# Designing a helical minibinder against a beta-lactamase domain protein from Euzebya

How does a small, soluble protein grip an exposed and largely greasy helix? That is the problem posed by this site on a beta-lactamase domain protein from Euzebya. Its helical surface mixes leucine, isoleucine, valine and methionine with small glycine and alanine residues and positively charged arginines. Nearby loops and a short stretch of strand offer backbone groups for hydrogen bonding. A binder has to match both the shape and the changing polarity of this surface.

Target sequence: MAELDLVIERYQARLDARDIEGLLALQAPDATMMWLPVGTFTGRDAIRGALEMLFTAFPDFERTKDSMISQGNTVALEFMATGTFTGGPFDGYQPTGASGEVIGSELITVDDDGMIMSTRTYWDGMQMARELGLMPDEDSILDRGLHGALNVMTRARRVIRL

Starting binder sequence: SRERRRRRRERERRRLENNLELLRAVYDELQELLEEVLEKLRASAADSDDDGDDDEEEEERRAKIRIAKEIREAINIMEELIESVEREMRRVQ

Backbone model:
Amino acid sequence: MAELDLVIERYQARLDARDIEGLLALQAPDATMMWLPVGTFTGRDAIRGALEMLFTAFPDFERTKDSMISQGNTVALEFMATGTFTGGPFDGYQPTGASGEVIGSELITVDDDGMIMSTRTYWDGMQMARELGLMPDEDSILDRGLHGALNVMTRARRVIRL
Amino acid sequence: SRERRRRRRERERRRLENNLELLRAVYDELQELLEEVLEKLRASAADSDDDGDDDEEEEERRAKIRIAKEIREAINIMEELIESVEREMRRVQ
Repeated sequence: MAELDLVIERYQARLDARDIEGLLALQAPDATMMWLPVGTFTGRDAIRGALEMLFTAFPDFERTKDSMISQGNTVALEFMATGTFTGGPFDGYQPTGASGEVIGSELITVDDDGMIMSTRTYWDGMQMARELGLMPDEDSILDRGLHGALNVMTRARRVIRL
Repeated sequence: SRERRRRRRERERRRLENNLELLRAVYDELQELLEEVLEKLRASAADSDDDGDDDEEEEERRAKIRIAKEIREAINIMEELIESVEREMRRVQ
């Protein structure tokens, strides 16, 4: 309980400071970091690459922690994150200059030594894509057209199997 | 200023380019699905020349005809949207 709170406080403080080496120091050597819309990064070298990508792509990245609960060696939290996509590529996309806001959740699991073994981060990838200019605005003519086409494709695939 | 306008135009161009890429990907997939449905319909017609009609087989054939029409309508909508985005891209150059 108190030990987990301290780990989460350190994690958030180092994230706020954009302290990549400090964040890595909290990770077990074989820790995993999963970002639902992007993928999974295993080990400190891969996690370093992911953090470098994040902070480079969004030089003004910020995150606010909200609701938090814990049980055993796991903490679950909610967050709101903001950033402006200016600095470099993110997940293969080129910077758009747009600002975005996402709400998400995160599960952080620690080992017996208090090191982070697993960080699983979930956010709405569609919301992010729309706000960053990678997809059409919700309920636009383009958005409605794409939704209609996707529905036709779904029905077509079912019919083809007949 | 000129610099602010240039940056704004670049952001809008990138947004439009992303939209166009999505529309073209969906258009291409619809075309592939249409060709597959039409091939199955042609194959079914050739085989059934000597077969009696069966209610289940006829329902499956009608479903394929219906979905082919829906796919064509979706393709037409994608073409109109692609054209609209292309016009907008020319406007923001």

All structures and effects on binding here are a prediction model's presumably reasonable estimates, and none is measured.

The binder has 93 residues and meets the target with two helices. Every residue mentioned with a number of 94 or above belongs to the target, and all others belong to the binder. Each variant is made from, and compared with, the best design so far, called the template.

## R11->V + I71->L

The variant R11->V + I71->L is predicted to bind better than the starting design. On helix 1, R11 lies against target T96 and G97, while the compact valine rests on G97 and A98 in the strand. On helix 2, leucine keeps isoleucine's partners, V152 and A156. A small nonpolar side chain plausibly suits the glycine and alanine surface, though either mutation could supply the gain. Both enter the template.

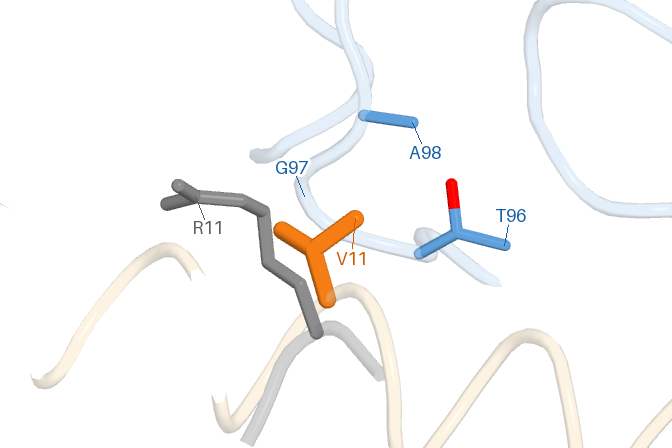
R11->V beside target T96, G97 and A98, with the old side chain in gray, the new one in orange and target residues in blue. The close-ups each come from a single predicted structure, whose polar contacts are dashed; some don't hold up in repeat predictions, and the text doesn't count them.

## L33->F + L71->R

With L33->F + L71->R, the design is far less likely to bind, by the model. In the template, L33 touches target M153, and L71 touches V152 and A156. The variant cannot be placed reliably, so its contacts are unknown. Burying arginine's charge against nonpolar residues is probably costly, and phenylalanine may add crowding. The template stays.

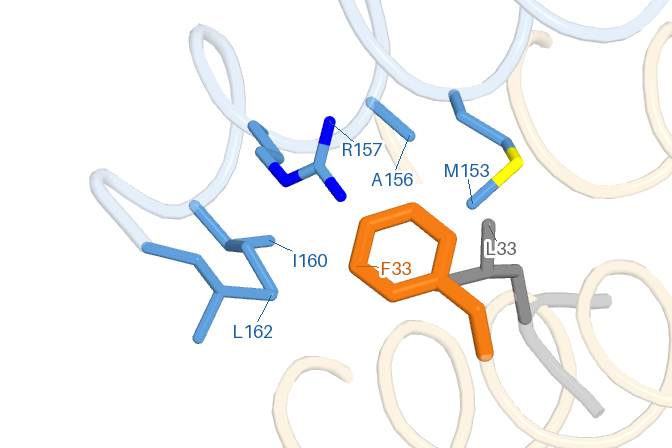
L33->F near target M153, A156, R157 and I160.

## L22->V + M78->I

L22->V + M78->I is predicted to impair binding and is dropped. Position 22 trades target M135 for L146, while position 78 keeps A149 but loses G145. Binder V85 also parts from L142. Both new side chains branch close to the backbone and have less reach, which may matter opposite a glycine, where the target has no side chain to close the gap.

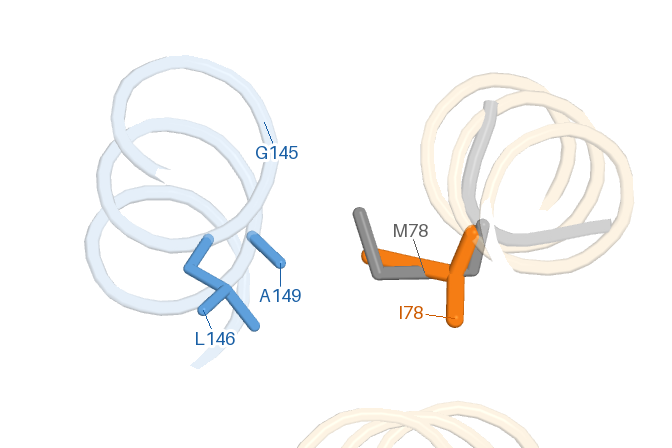
M78->I with target G145, L146 and A149.

## L23->W + E70->D

The L23->W + E70->D variant is expected to be a much weaker binder, and the template is retained. L23 ordinarily meets target L146, while E70 touches V152 and forms a salt bridge with R155. No dependable arrangement emerges for the new complex. Tryptophan may be too large for leucine's space, and aspartate holds its charge on a shorter arm, but these effects cannot be separated.

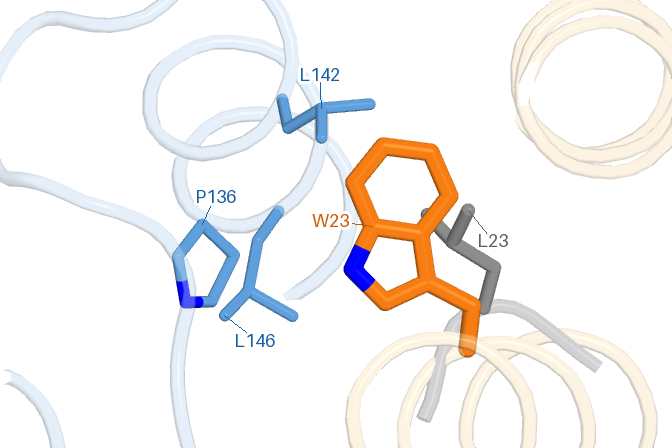
L23->W near target P136, L142 and L146.

## R7->K + K64->Y

R7->K + K64->Y leaves predicted binding about the same and is not adopted. R7 donates a hydrogen bond to the backbone of target G97, whereas lysine finds no lasting partner. On helix 2, tyrosine takes over lysine's contact with V159. The bond from position 7 therefore seems dispensable.

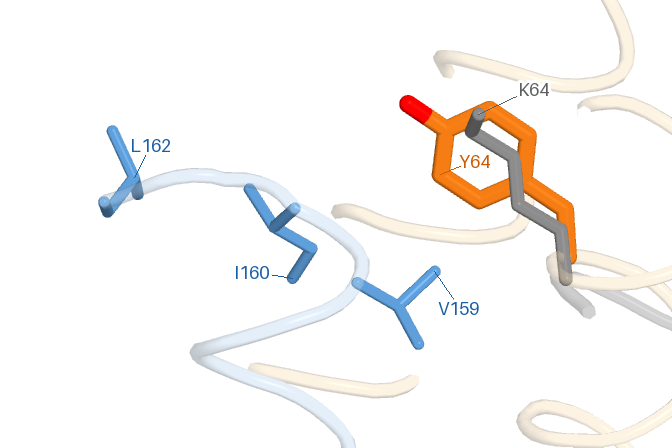
K64->Y beside target V159, I160 and L162.

## R14->M + L22->D

R14->M + L22->D ranks lower than the template and is set aside. R14 bonds to the backbone of target P95 and touches T96, but methionine makes no stable contact. Aspartate at 22 gives up M135 and only grazes L146, and binder N18 loses its bond to the G133 backbone. Both the missing hydrogen bonds and a charge beside nonpolar residues could contribute.

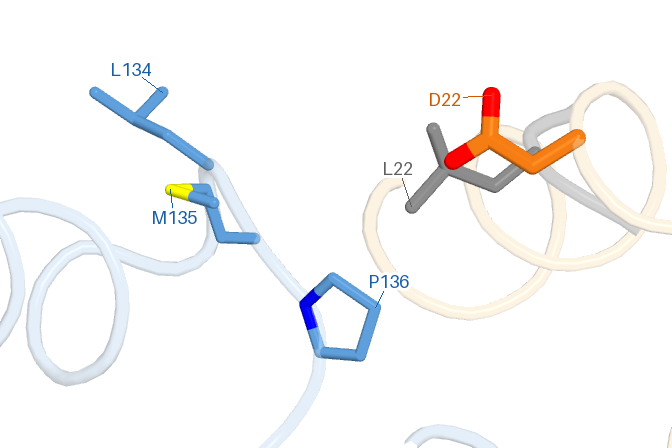
L22->D with target L134, M135 and P136.

## R7->A + R14->D

The variant R7->A + R14->D is predicted to bind worse, so neither mutation is kept. The two arginines bond to the target backbone at G97 and P95. Afterwards, A7 has no consistent contact and D14 merely brushes T96. Backbone carbonyls need hydrogen bond donors, and neither new side chain offers one, which may explain the decline.

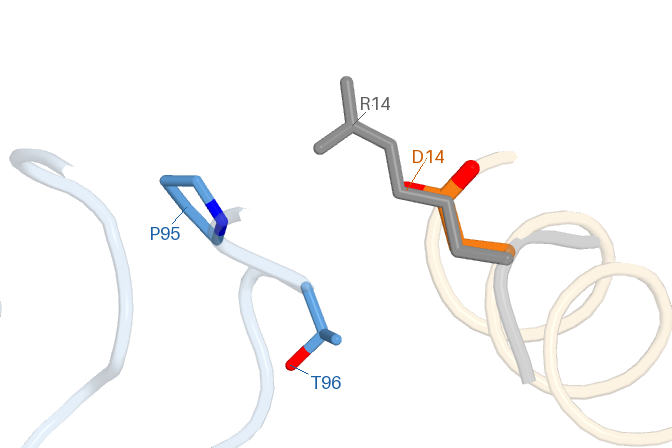
R14->D next to target P95 and T96.

## E60->A + L71->A

E60->A + L71->A ranks about level with the template, which stays in place. Alanine at 60 still reaches target L162. Alanine at 71 loses A156 and scarcely meets V152, but binder L30 gains V152, and L33 gains A156 and R157. Helix 1 appears to compensate, suggesting that a smaller nonpolar residue at 71 is easier to accommodate than a charged one.

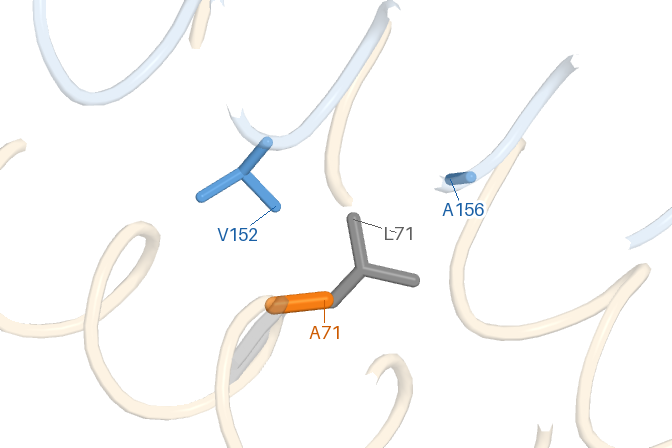
L71->A opposite target V152 and A156.

## K40->L + V85->M

By the model, K40->L + V85->M is less likely to bind, and it is discarded. Leucine at 40 contacts target I160, as lysine does. Methionine at 85 retains only a faint version of valine's contact with L142. Looser packing there is a possible cause, since a longer side chain need not fit more closely.

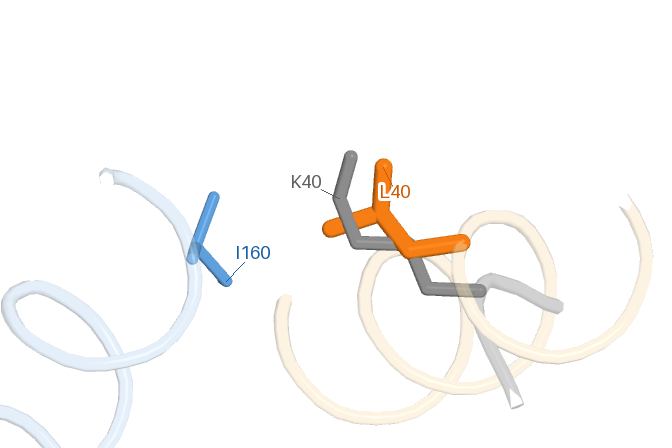
K40->L beside target I160.

## E36->W + L81->K

E36->W + L81->K is predicted to impair binding severely. In the template, E36 lies against target I160 and L81 against L142. The variant's position on the target is too uncertain to assign contacts. Putting a charge into a leucine pair is a likely penalty, although the bulky tryptophan may share responsibility. Neither mutation goes forward.

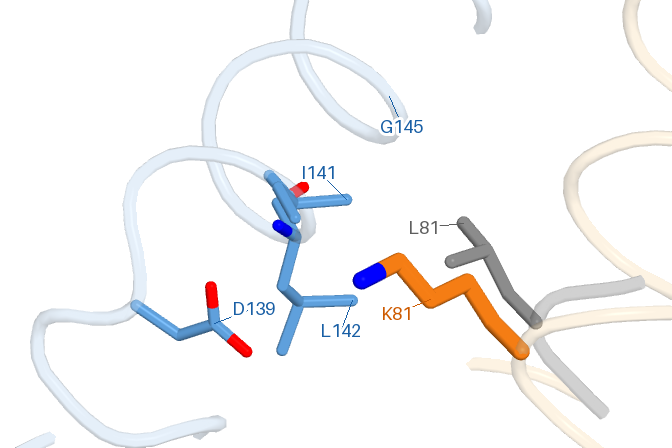
L81->K near target D139, I141, L142 and G145.

## E36->Y + E70->N

E36->Y + E70->N is expected to bind about as well as the template and does not replace it. Tyrosine keeps target I160, and asparagine keeps V152 without the salt bridge to R155. Binder K40 loses I160, while K64 and I67 lose V159. The salt bridge thus looks optional. Tolerance of a ring at 36 also points toward K81 as the previous variant's main difficulty.

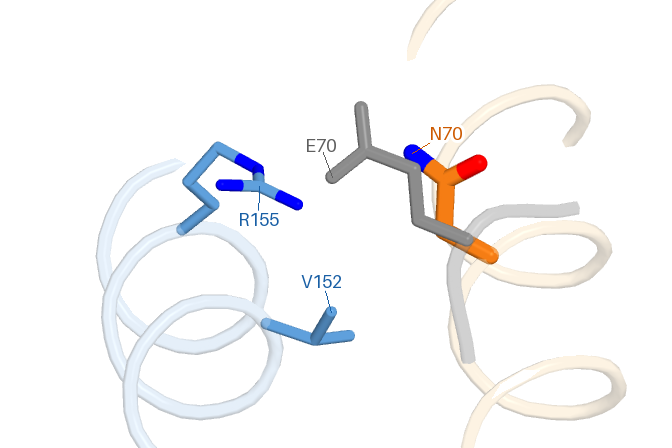
E70->N with target V152 and R155.

## R15->M + I67->R

Predicted binding is essentially unchanged by R15->M + I67->R, so the template stands. Position 15 still touches target G133. Arginine at 67 preserves contacts with R155, A156 and V159, despite bringing its positive charge near R155. Its carbon chain may stand in for isoleucine, and new contacts from V26 to M153 and L33 to R157 may offset the repulsion.

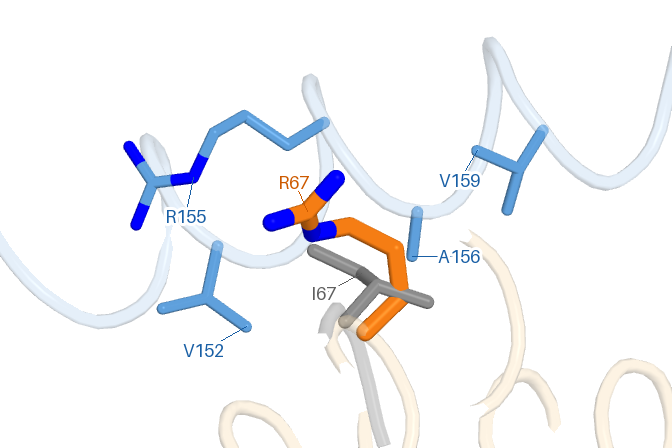
I67->R among target V152, R155, A156 and V159.

## R14->N + N19->H

R14->N + N19->H is predicted to improve binding. At 14, the hydrogen bond moves from the backbone of target P95 to that of T96. At 19, asparagine touches only L142, whereas histidine also reaches M135 and P136. A short amide seems to suit the loop backbone, while the ring spans loop and helix. Their separate contributions are unknown, and both join the template.

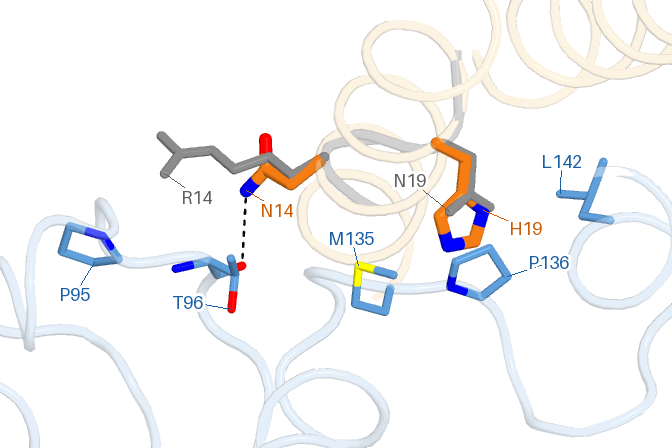
N19->H and R14->N with target P95, T96, M135, P136 and L142.

## E60->K + I67->M

E60->K + I67->M ranks alongside the new template and is not carried forward. Position 60 still touches target L162 after the charge reversal, and methionine keeps isoleucine's contacts with R155, A156 and V159. Both positions appear to need little more than some carbon surface.

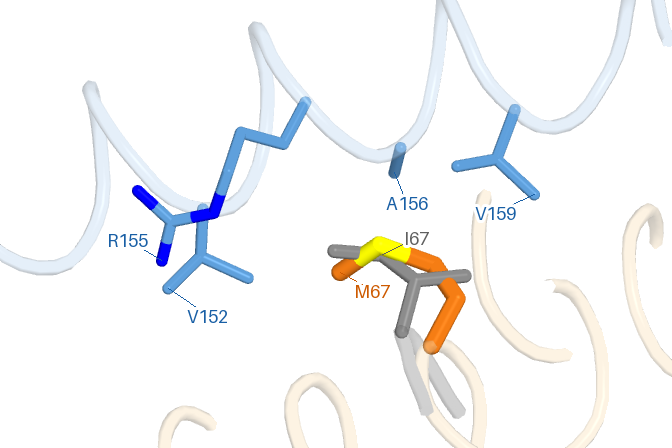
I67->M near target V152, R155, A156 and V159.

## H19->L + K64->W

The H19->L + K64->W variant is expected to be a weaker binder and is dropped. Leucine keeps only target P136, losing M135 and L142, while tryptophan maintains the V159 contact. Helix 1 also changes partners: V11 moves from G97 and A98 to T96, and N14 touches Q94 and switches its backbone bond from T96 to P95. Histidine may help seat this helix, although an effect of W64 cannot be excluded.

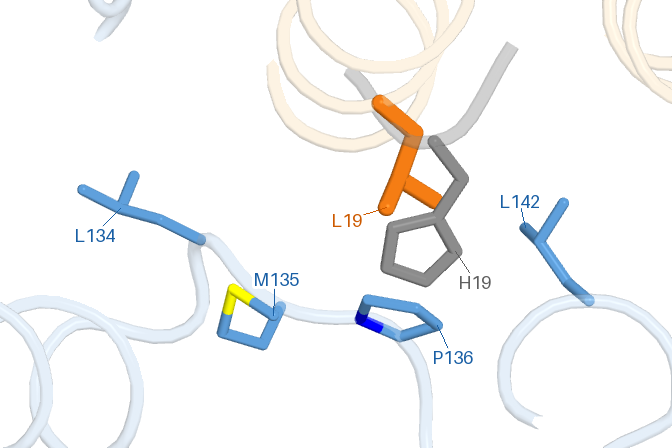
H19->L beside target L134, M135, P136 and L142.

## E36->Q + L71->I

E36->Q + L71->I is about as likely to bind as the template, by the model, and is not kept. Glutamine retains target I160, and isoleucine retains V152 and A156. Because restoring the original residue at 71 appears to cost little, the first variant's gain may owe more to V11, though no single mutation tests this.

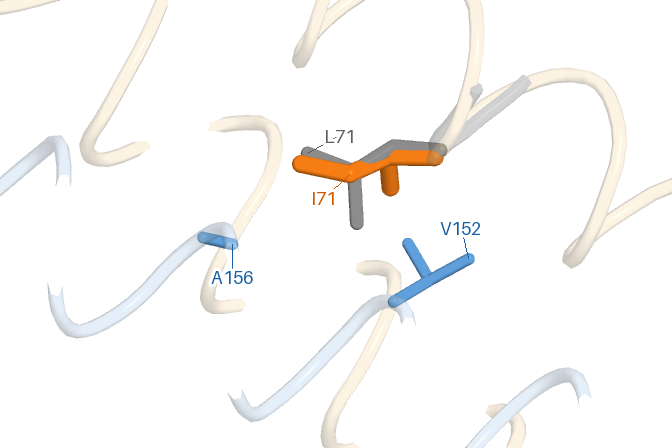
L71->I facing target V152 and A156.

## N14->W + A63->T

N14->W + A63->T ranks far lower, leaving the template unchanged. Tryptophan lies against target T96 and G97 but lacks asparagine's backbone hydrogen bond. Threonine at 63 hardly meets V159, which alanine contacts, and binder A74 loses V152. The missing bond, or added bulk at either position, may unsettle the fit.

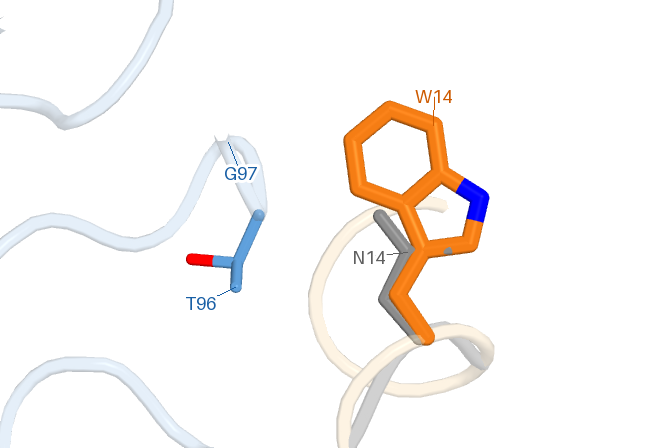
N14->W next to target T96 and G97.

## R15->K + V26->A

R15->K + V26->A is predicted to bind better. Lysine keeps target G133 but gives up arginine's salt bridge with D137. Valine at 26 contacts L146 and M153, whereas alanine only skims these and A149. Binder L22 gains L146. The smaller residue may let its neighbours settle, but the contacts alone do not explain the gain. Both mutations are kept.

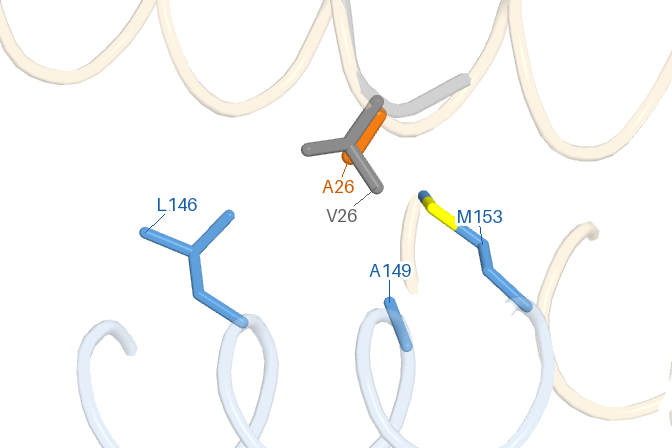
V26->A with target L146, A149 and M153.

## The final design

The last variant is the best overall and is predicted to bind far better than the start. It carries R11->V + R14->N + R15->K + N19->H + V26->A + I71->L, and its interface is modelled with confidence.

Final binder sequence: SRERRRRRREVERNKLENHLELLRAAYDELQELLEEVLEKLRASAADSDDDGDDDEEEEERRAKIRIAKELREAINIMEELIESVEREMRRVQ

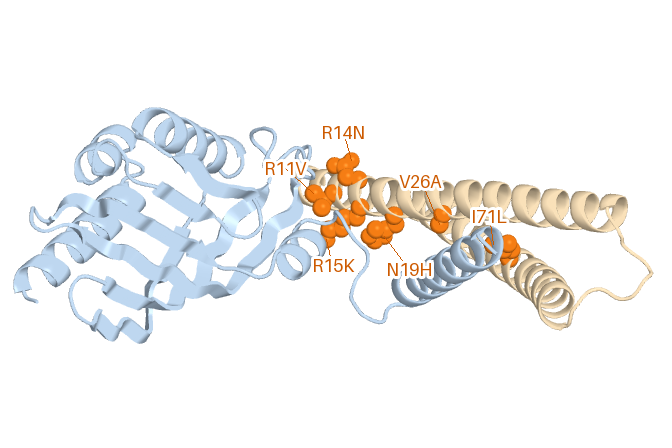
The whole final complex, with the target in pale blue, the binder in pale orange and side chains that differ from the start as orange spheres.

## What this target wants from a binder

Because the mutations come in pairs, preferences at single positions are inferences. The predictions favor a continuous nonpolar face along the target's helical surface. Binder L22, L23, M78, L81 and V85 cover the region from M135 to A149, while L30, L33, L71 and A74 surround V152, M153 and A156. A small alanine fits at 26, and position 71 accepts leucine, isoleucine or alanine.

Near the target's loops and strand, the predictions favor compact valine at 11, asparagines at 14 and 18 to bond with the backbone, lysine at 15 against G133, and histidine at 19 to span M135, P136 and L142. Positions 36, 60, 64, 67 and 70 are more permissive, and the salt bridges from 15 and 70 appear dispensable.

The changes to avoid are those seen in lower-ranking variants: charge at 22, 71 or 81, large rings at 14, 23 or 33, reduced reach at 22 or 78, and side chains at 14 that make no hydrogen bond to the target backbone.